# Nanobody replacements against Entamoeba ubiquitin-related modifier 1 homolog

The target is the Entamoeba ubiquitin-related modifier 1 homolog: MVVKIELSGGLEYDAKTTHFEIEIGNIKTMRDVIHKIKEIQTGLAPIFTEESVIPGIIVLINDADWELVGMLDSEVHDGDVISLISSIHGG

The starting nanobody is: EVQLVESGGGLVQPGGSLRLSCAASGVTSSILEMGWFRQAPGKGREFVATHVSYGDYDRTNYADSVKGRFTISRDNAGNSVYLQMNSLRAEDTAVYYCLFQLLLPDTPGGRETYWGQGTQVTVSS

Co-folded model of the target and the binder:
């Protein structure tokens, strides 16, 4: 089971890729996904806070803003696409 | 003030089609997302379809249960979003809510979500 992570708005430079996959195993929530992202893409760790993301980061789960589907408590499933978009480089 | 008005709901037989419309007024900032959620009796509000546009990011997506049957679209000249629903099934019966998510101009990544009051769709023979 995998979740796909897509990056834009400058985050692709921090991670040195535009996308990557996470093997989710027993991962059930977006909180679990973020924990795994921090493990495998240390360049992205600074965008995540305890409860959310830093100002300027937009998080989409299957192109729905995570604020609409439960943020950290959102369920994730095989084949889900998580998009991380930075708006703070959009000068 | 931003207001959303849904229309186009109604009673239709299985296999039929409906087109929902959602017209926004009072929009004064950039729109990040337009979408549709639905709520069936005794259930929570469920994602149906979305259109996200931010810089070069421009995508539509659908819940698996409606892929291939529903199409979201928008009117670029006005602040309207549509949901074309084909091959309707009894399980599509719900109140359908449109939403607009507007970017806050003074807050990086800040967003505010507006919901319509809902339009009833009933699929019954």
């Amino acid at each position: 089971m995998v979740v796909k992570i897509e990056l834009s708005g400058g985050l692709e430079y921090d991670a040195k890729t535009t996308h990557f996959e996470i093997e989710i195993g027993n991962i059930k929530t977006m909180r679990d996904v973020i924990h795994k992202i921090k493990e495998i893409q240390t360049g992205l760790a600074p965008i995540f806070t305890e409860e959310s993301v830093i100002p300027g980061i937009i998080v989409l789960i299957n192109d729905a803003d995570w604020e609409l589907v439960g943020m950290l408590d959102s369920e994730v499933h095989d084949g889900d696409v998580i998009s991380l978009i930075s708006s703070i480089h959009g000068g | 003030e931003v207001q959303l008005v849904e229309s186009g709901g109604g009673l239709v037989q299985p296999g039929g089609s409906l087109r929902l419309s959602c017209a926004a007024s009072g929009v004064t900032s950039s729109i990040l997302e337009m979408g549709w959620f639905r709520q069936a009796p005794g259930k929570g509000r469920e994602f149906v379809a979305t259109h996200v546009s931010y810089g070069d990011y421009d995508r539509t997506n659908y819940a698996d249960s409606v892929k291939g049957r529903f199409t979201i679209s928008r009117d670029n000249a006005g602040n309207s979003v549509y949901l074309q629903m084909n091959s309707l099934r009894a399980e599509d019966t719900a109140v359908y809510y449109c939403l607009f998510q507007l970017l806050l101009p003074d807050t990086p990544g800040g967003r505010e979500t507006y919901w319509g009051q809902g339009t009833q769709v009933t699929v019954s023979s």

The site on the target combines a hydrophobic strand surface (Ile58, Leu60, Ile85), acidic side chains (Glu6, Asp63, Asp65, Glu67) and a helical patch (Leu68, Val69). The nanobody sets CDR2 against the strands and target Asp63, CDR3 against target Gly56, Asp65 and Glu67, and framework Phe37 against the helix.

All structures and outcomes here are computed, and none is confirmed by experiment. Numbering is sequential along each chain, and residues belong to the nanobody unless marked as the target's. Each mutant is compared with the parent sequence, the best design up to that point.

1. G55P/P108A is predicted to be detrimental to binding. Position 55 makes no steady contact as either residue. Ala108 keeps the backbone hydrogen bond to target Gly56 but loses the proline's contact with target Ile88, which may account for the cost.

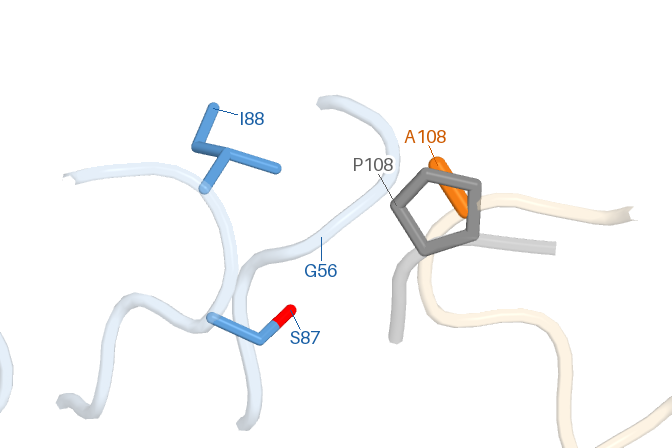
P108A beside target Gly56, Ser87 and Ile88, with the old side chain gray, the new one orange and target residues blue. Throughout, dashed lines are the polar contacts of just the one model drawn; the description keeps to bonds found in a majority of the models.

2. For V52L/G55P, the prediction is a large loss of affinity. Val52 rests against target Leu60 and Asp63, and a longer side chain may fit poorly in this parent sequence. The mutant has no reliable pose in which to check that.

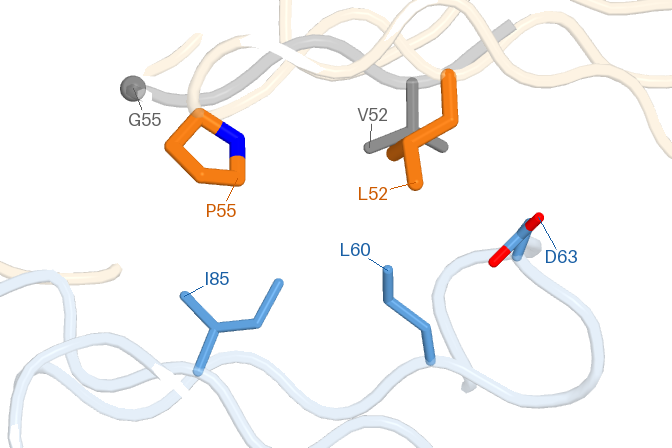
V52L/G55P with target Leu60, Asp63 and Ile85.

3. V52L/P108A is expected to weaken the complex greatly. It alters side chains touching target Leu60, Asp63 and Ile88, and again the nanobody cannot be placed with confidence. Leu52 is common to both large losses, although neither isolates it.

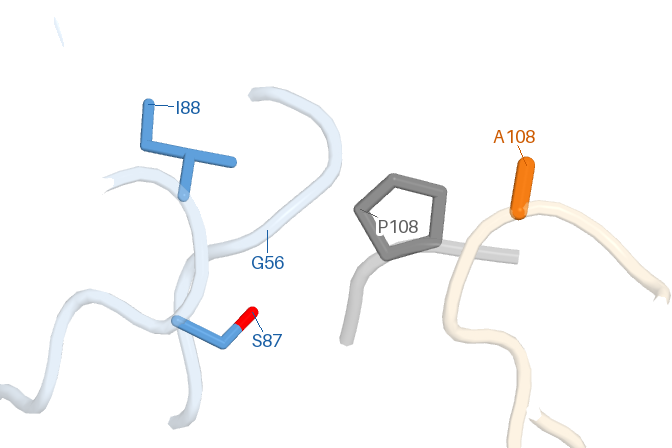
P108A laid onto the parent's pose, near target Gly56, Ser87 and Ile88.

4. E33L/S53L/G55P is modelled as beneficial and becomes the parent sequence. Glu33 hydrogen-bonds to the backbone of target Asp65 but brings two negative charges together; Leu33 only grazes target Asp63 and Asp65, plausibly relieving the repulsion. Position 53 stays out of contact, while Pro55 now meets target Ser8 and Ile85. Arg59 takes over from Tyr57 in bonding to target Asp63 and Ser83, Tyr57 turns to target Ser8, and Val52 leaves target Leu60. No single replacement can be given the credit.

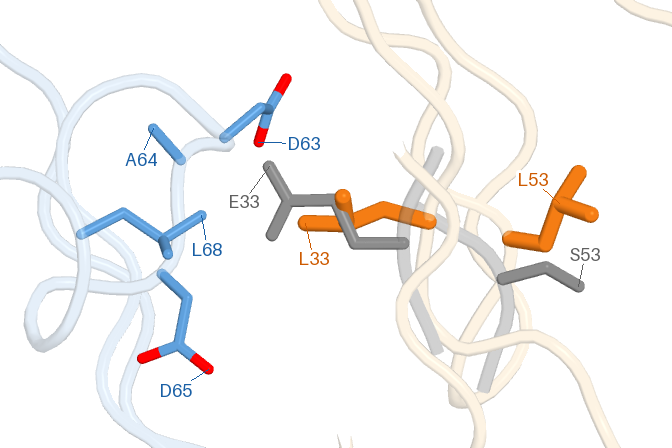
E33L/S53L with target Asp63, Ala64, Asp65 and Leu68.

5. Y54S/R59K/G109D gives a large predicted loss of affinity. No dependable pose emerges, and each replacement could contribute. Serine removes the ring covering target Ile58, Ile85 and Ser87, lysine lacks the branched head that bridges target Glu6 and Asp63, and aspartate adds charge where Gly109 bonds to target Ser87.

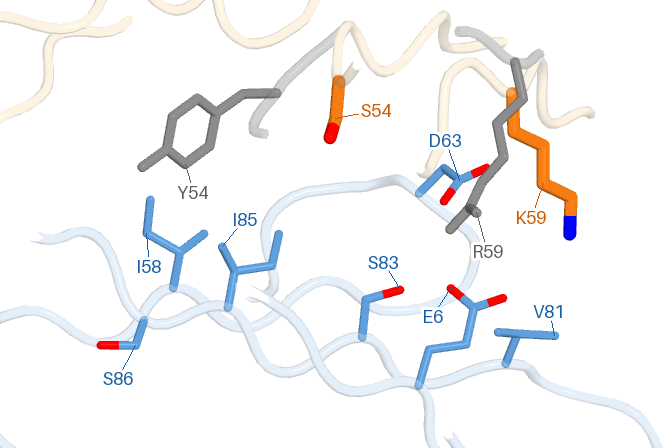
Y54S/R59K laid onto the parent's pose, with target Glu6, Ile58, Asp63 and Ile85.

6. P105R/P108A is expected to weaken the complex. Pro105 brushes target His89, whereas Arg105 finds no steady partner. Ala108 retains the bond to target Gly56, and Arg59 loses its packing against target Asp63. Removing two prolines may also loosen CDR3.

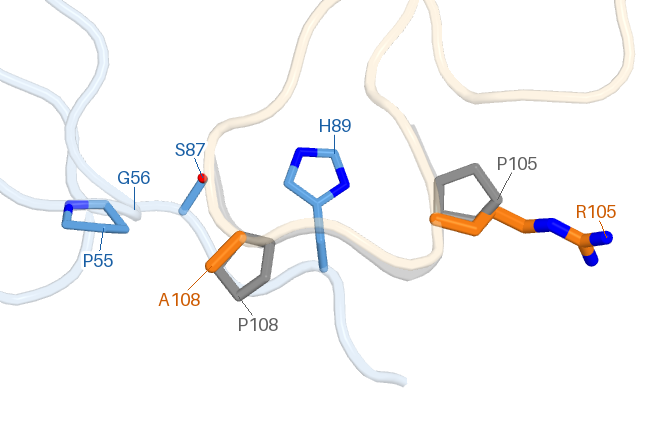
P105R/P108A with target Pro55, Gly56, Ser87 and His89.

7. Y54M/R59Q/R111K is computed to be highly detrimental. In the parent, Tyr54 covers the hydrophobic strands, Arg59 pairs with target Glu6 and Asp63, and Arg111 pairs with target Asp65 and Glu67. The mutant's placement is uncertain, but losing the ring and both guanidinium groups probably costs packing as well as salt bridges.

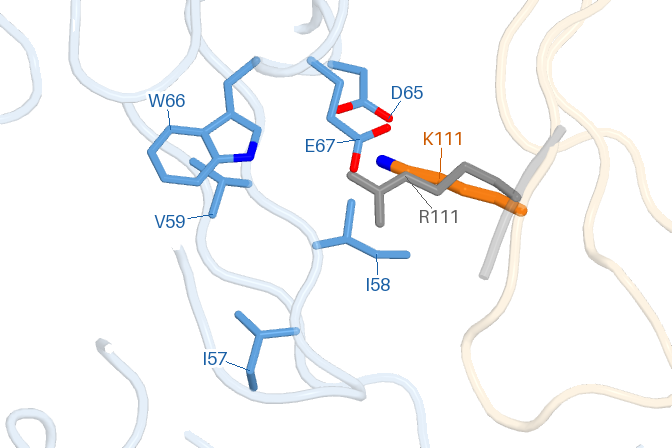
R111K laid onto the parent's pose, near target Ile58, Asp65 and Glu67.

8. For P105L/G109A, predicted affinity falls sharply. Leu105 only skims target Ser87 and His89, and Ala109 loses the glycine's backbone bond to target Ser87. CDR2 changes too: Val52 regains target Leu60, but Tyr54 leaves target Ile58 and Ser87, and Pro55 leaves target Ile85. Position 109 may need a backbone shape that glycine adopts most easily.

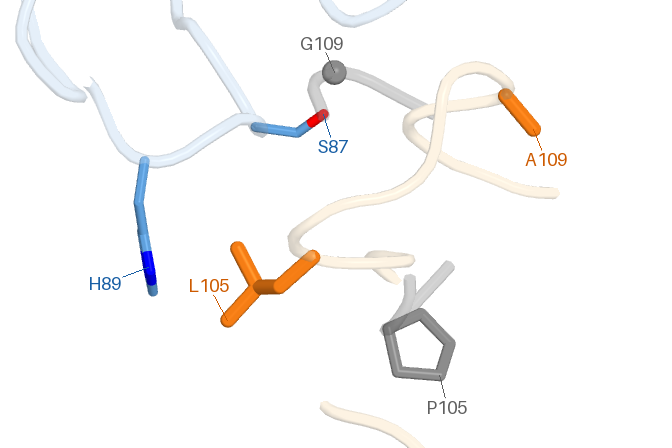
P105L/G109A near target Ser87 and His89, with the parent laid onto the mutant's pose.

9. Y57T/G109M/R111T is expected to leave the complex much weaker. Threonine can neither reproduce Arg111's salt bridges to target Asp65 and Glu67 nor match Tyr57's reach toward target Ser8. Methionine adds bulk beside target Ser87. Without a trustworthy pose, their roles remain inferences.

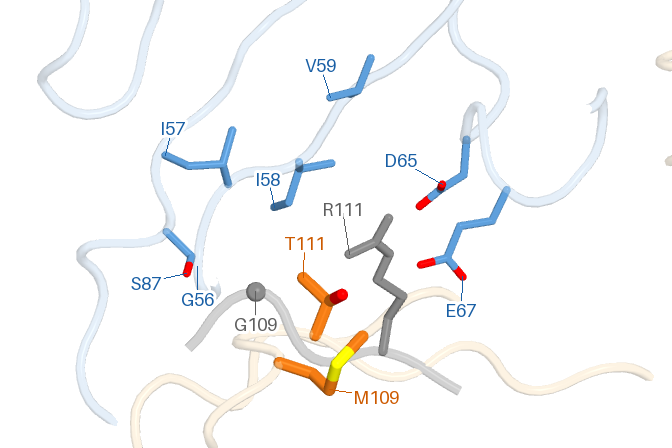
G109M/R111T with target Ile58, Asp65, Glu67 and Ser87.

10. T50V/R59K is predicted to be strongly detrimental. Valine is about the size of Thr50 but lacks the hydroxyl to bond with the backbone of target Asp63. Lysine keeps the charge of Arg59, yet probably cannot engage target Glu6, Asp63 and Ser83 together. The pose is unresolved, but size and charge alone seem insufficient for this pair.

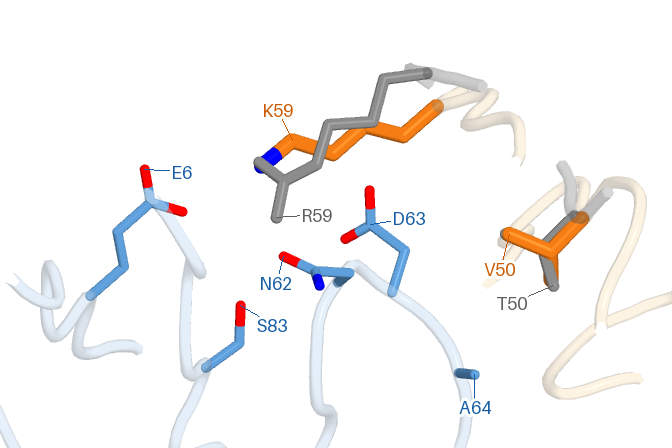
T50V/R59K with target Glu6, Asp63 and Ser83.

11. L32F/L33F/R59F brings a large computed loss of affinity. The two leucines lightly touch the target around Asp65, where rings may be too bulky, and Phe59 cannot form the arginine's salt bridges. There is no convincing pose to distinguish these explanations.

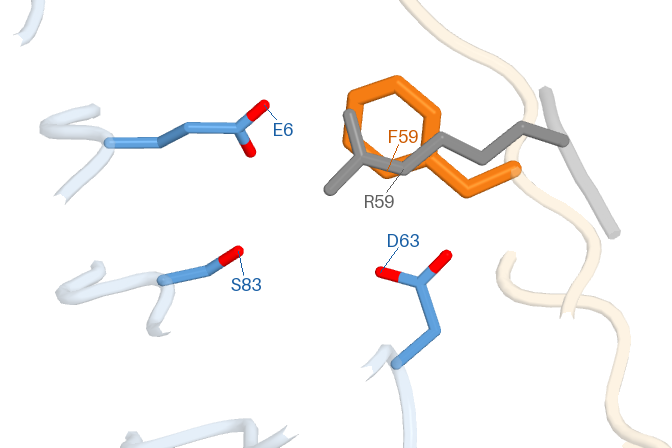
R59F laid onto the parent's pose, beside target Glu6, Asp63 and Ser83.

12. T50A/Y54H is expected to weaken the complex severely. Alanine removes the hydroxyl facing target Asp63, and histidine offers target Ile58 and Ile85 a smaller, more polar ring. Either could matter, though the new contacts cannot be assigned reliably.

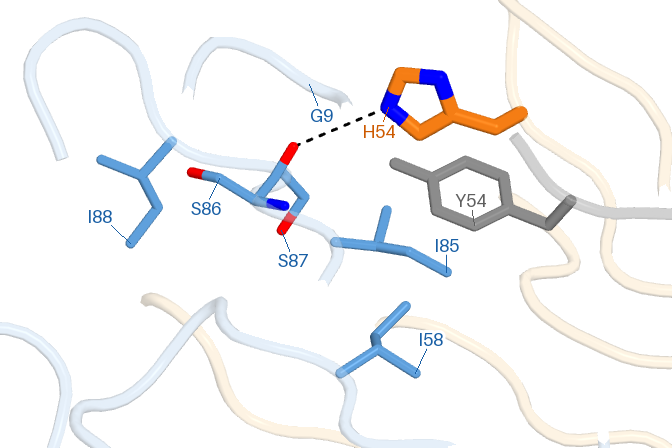
Y54H with target Ile58, Ile85 and Ser87.

13. L33Y/T107V is modelled as very detrimental. Thr107 has no steady target contact, so suspicion falls on tyrosine crowding target Asp63 and Asp65, which Leu33 just reaches. With no settled pose, an effect of Val107 on CDR3 remains possible.

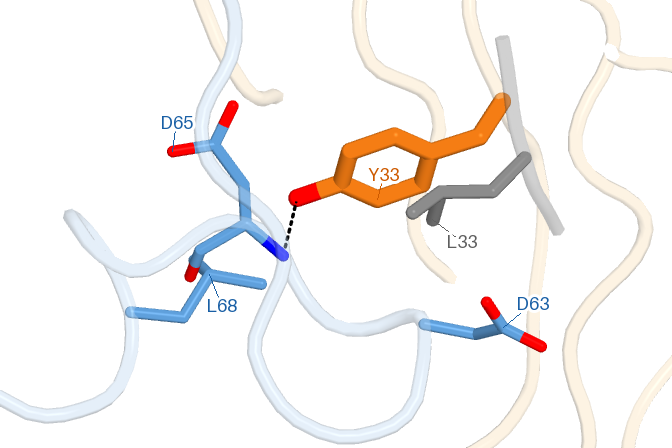
L33Y with target Asp63, Asp65 and Leu68.

14. For L32G/T50Y/Y57W, the prediction is a steep drop in affinity. Glycine removes a side chain lying close to target Ile58 and Asp65, while bulkier residues replace those bonded to target Asp63 and Ser8. Crowding in CDR2 is plausible, but the mutant's geometry is uncertain.

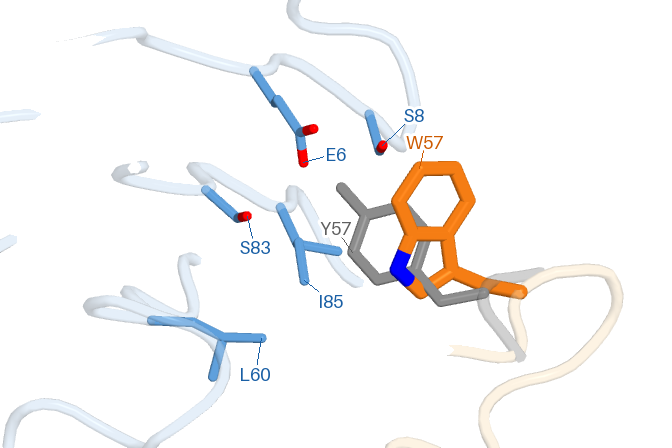
Y57W laid onto the parent's pose, with target Glu6, Ser8, Leu60, Ser83 and Ile85.

15. L33E/P55L is expected to weaken the complex. Glu33 recovers its backbone bond to target Asp65, along with the nearby like charge. Leu55 gives up target Ser8 and Ile85 for a glancing contact with target Ser86. Val52, Tyr57 and Arg59 largely revert to their starting contacts, suggesting that position 33, position 55 or both govern how CDR2 sits.

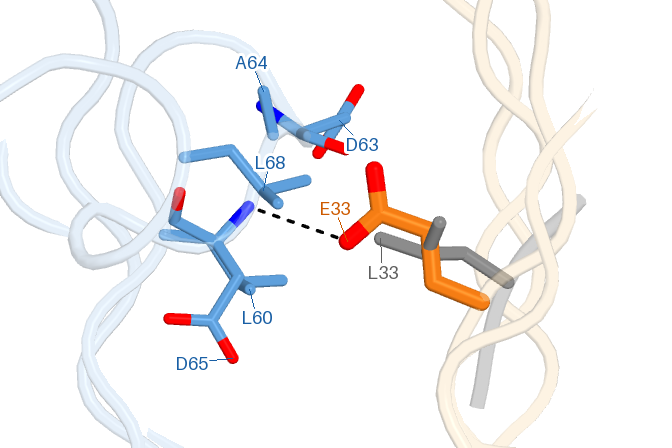
L33E with target Asp63, Ala64 and Asp65.

16. V52L/L104V is predicted to be beneficial and becomes the parent sequence. Leu52 keeps target Asp63 and adds target Leu60, while position 104 makes no steady contact before or after. Tyr57 switches from target Ser8 to Glu6, Trp115 gains target Leu68, and Tyr54 releases target Ile58 and Ser87. Better hydrophobic filling is a reasonable explanation, but Leu52 accompanies large losses in mutants 2 and 3. Any benefit therefore seems to depend on context, perhaps Leu33, Leu53 or Val104.

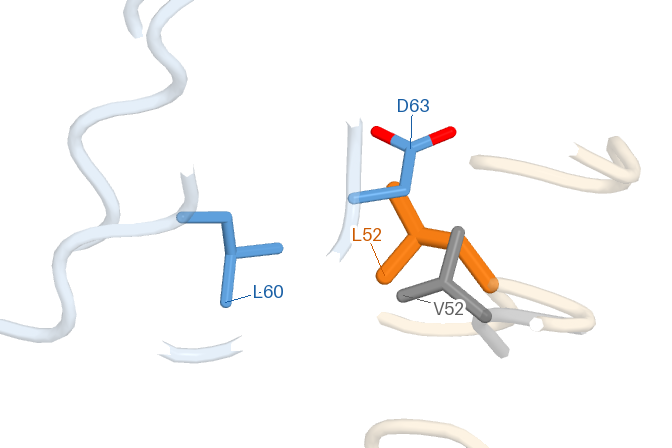
V52L with target Leu60 and Asp63.

17. S29G/P108A gives a large predicted loss of affinity. Position 29 stays off the target, and Ala108 keeps the bond to target Gly56 while adding contact with target Pro55. Tyr54 replaces Leu32 against target Ile58, and the nanobody's Pro55 loses target Ser8. These modest shifts do not explain so large a drop.

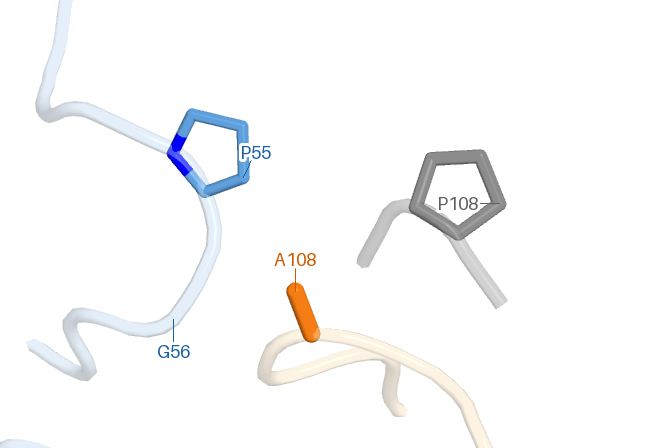
P108A near target Pro55 and Gly56, with the parent laid onto the mutant's pose.

18. D56A/P108A is expected to weaken the complex. Neither residue at position 56 makes steady contact, and Ala108 still bonds to target Gly56. Tyr54 and Gly109 recover earlier contacts, but Pro55 loses target Ser8, Asn61 its bond to target Asn62, and Trp115 target Leu68. This mixed exchange offers no clear cause, though proline's stiffness may matter.

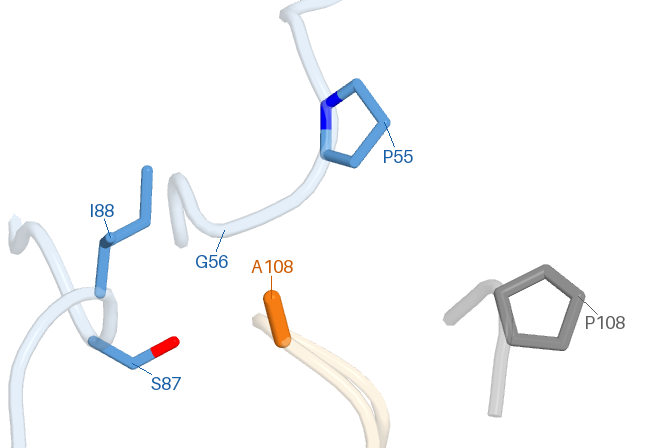
P108A near target Pro55, Gly56, Ser87 and Ile88, with the parent laid onto the mutant's pose.

The best design is mutant 16, which carries E33L/V52L/S53L/G55P/L104V: EVQLVESGGGLVQPGGSLRLSCAASGVTSSILLMGWFRQAPGKGREFVATHLLYPDYDRTNYADSVKGRFTISRDNAGNSVYLQMNSLRAEDTAVYYCLFQLLVPDTPGGRETYWGQGTQVTVSS

It is predicted to bind far better than the starting nanobody, with moderate confidence in the modelled interface.

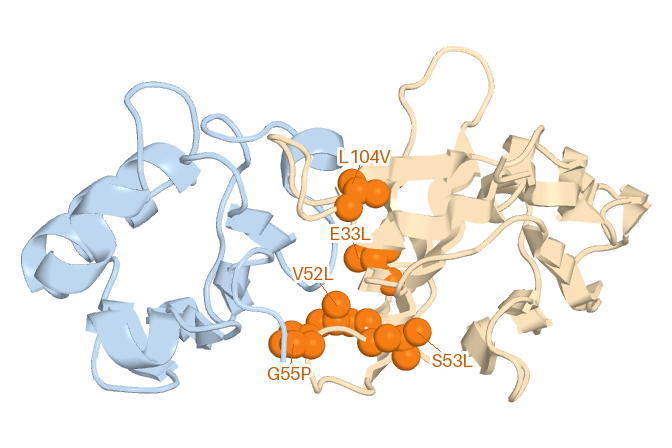
The final complex, with the target pale blue, the nanobody pale orange and side chains that differ from the start as orange spheres.

Against this target, the predictions favor arginines facing the acids: Arg59 for target Glu6 and Asp63, and Arg111 for target Asp65 and Glu67. Neutral hydrogen-bonding residues support them, with Thr50, Asn61 and Gln101 along the target's Asn62 to Asp65 loop and Tyr57 at target Glu6. The hydrophobic strands take Leu32, Leu52, Tyr54 and Pro55, while framework Phe37, Phe47 and Trp115 cover target Ala64 and the helical patch.

The predictions also favor leucine over an acid or an aromatic ring at position 33, and keeping Pro108 and Gly109 in CDR3. They disfavor mutants that give up either arginine, even for lysine, or that replace Thr50, Tyr54 or Tyr57. Every replacement comes in combination with others, so these preferences are inferred, and as Leu52 shows, one that appears in poor designs can still belong in a better one.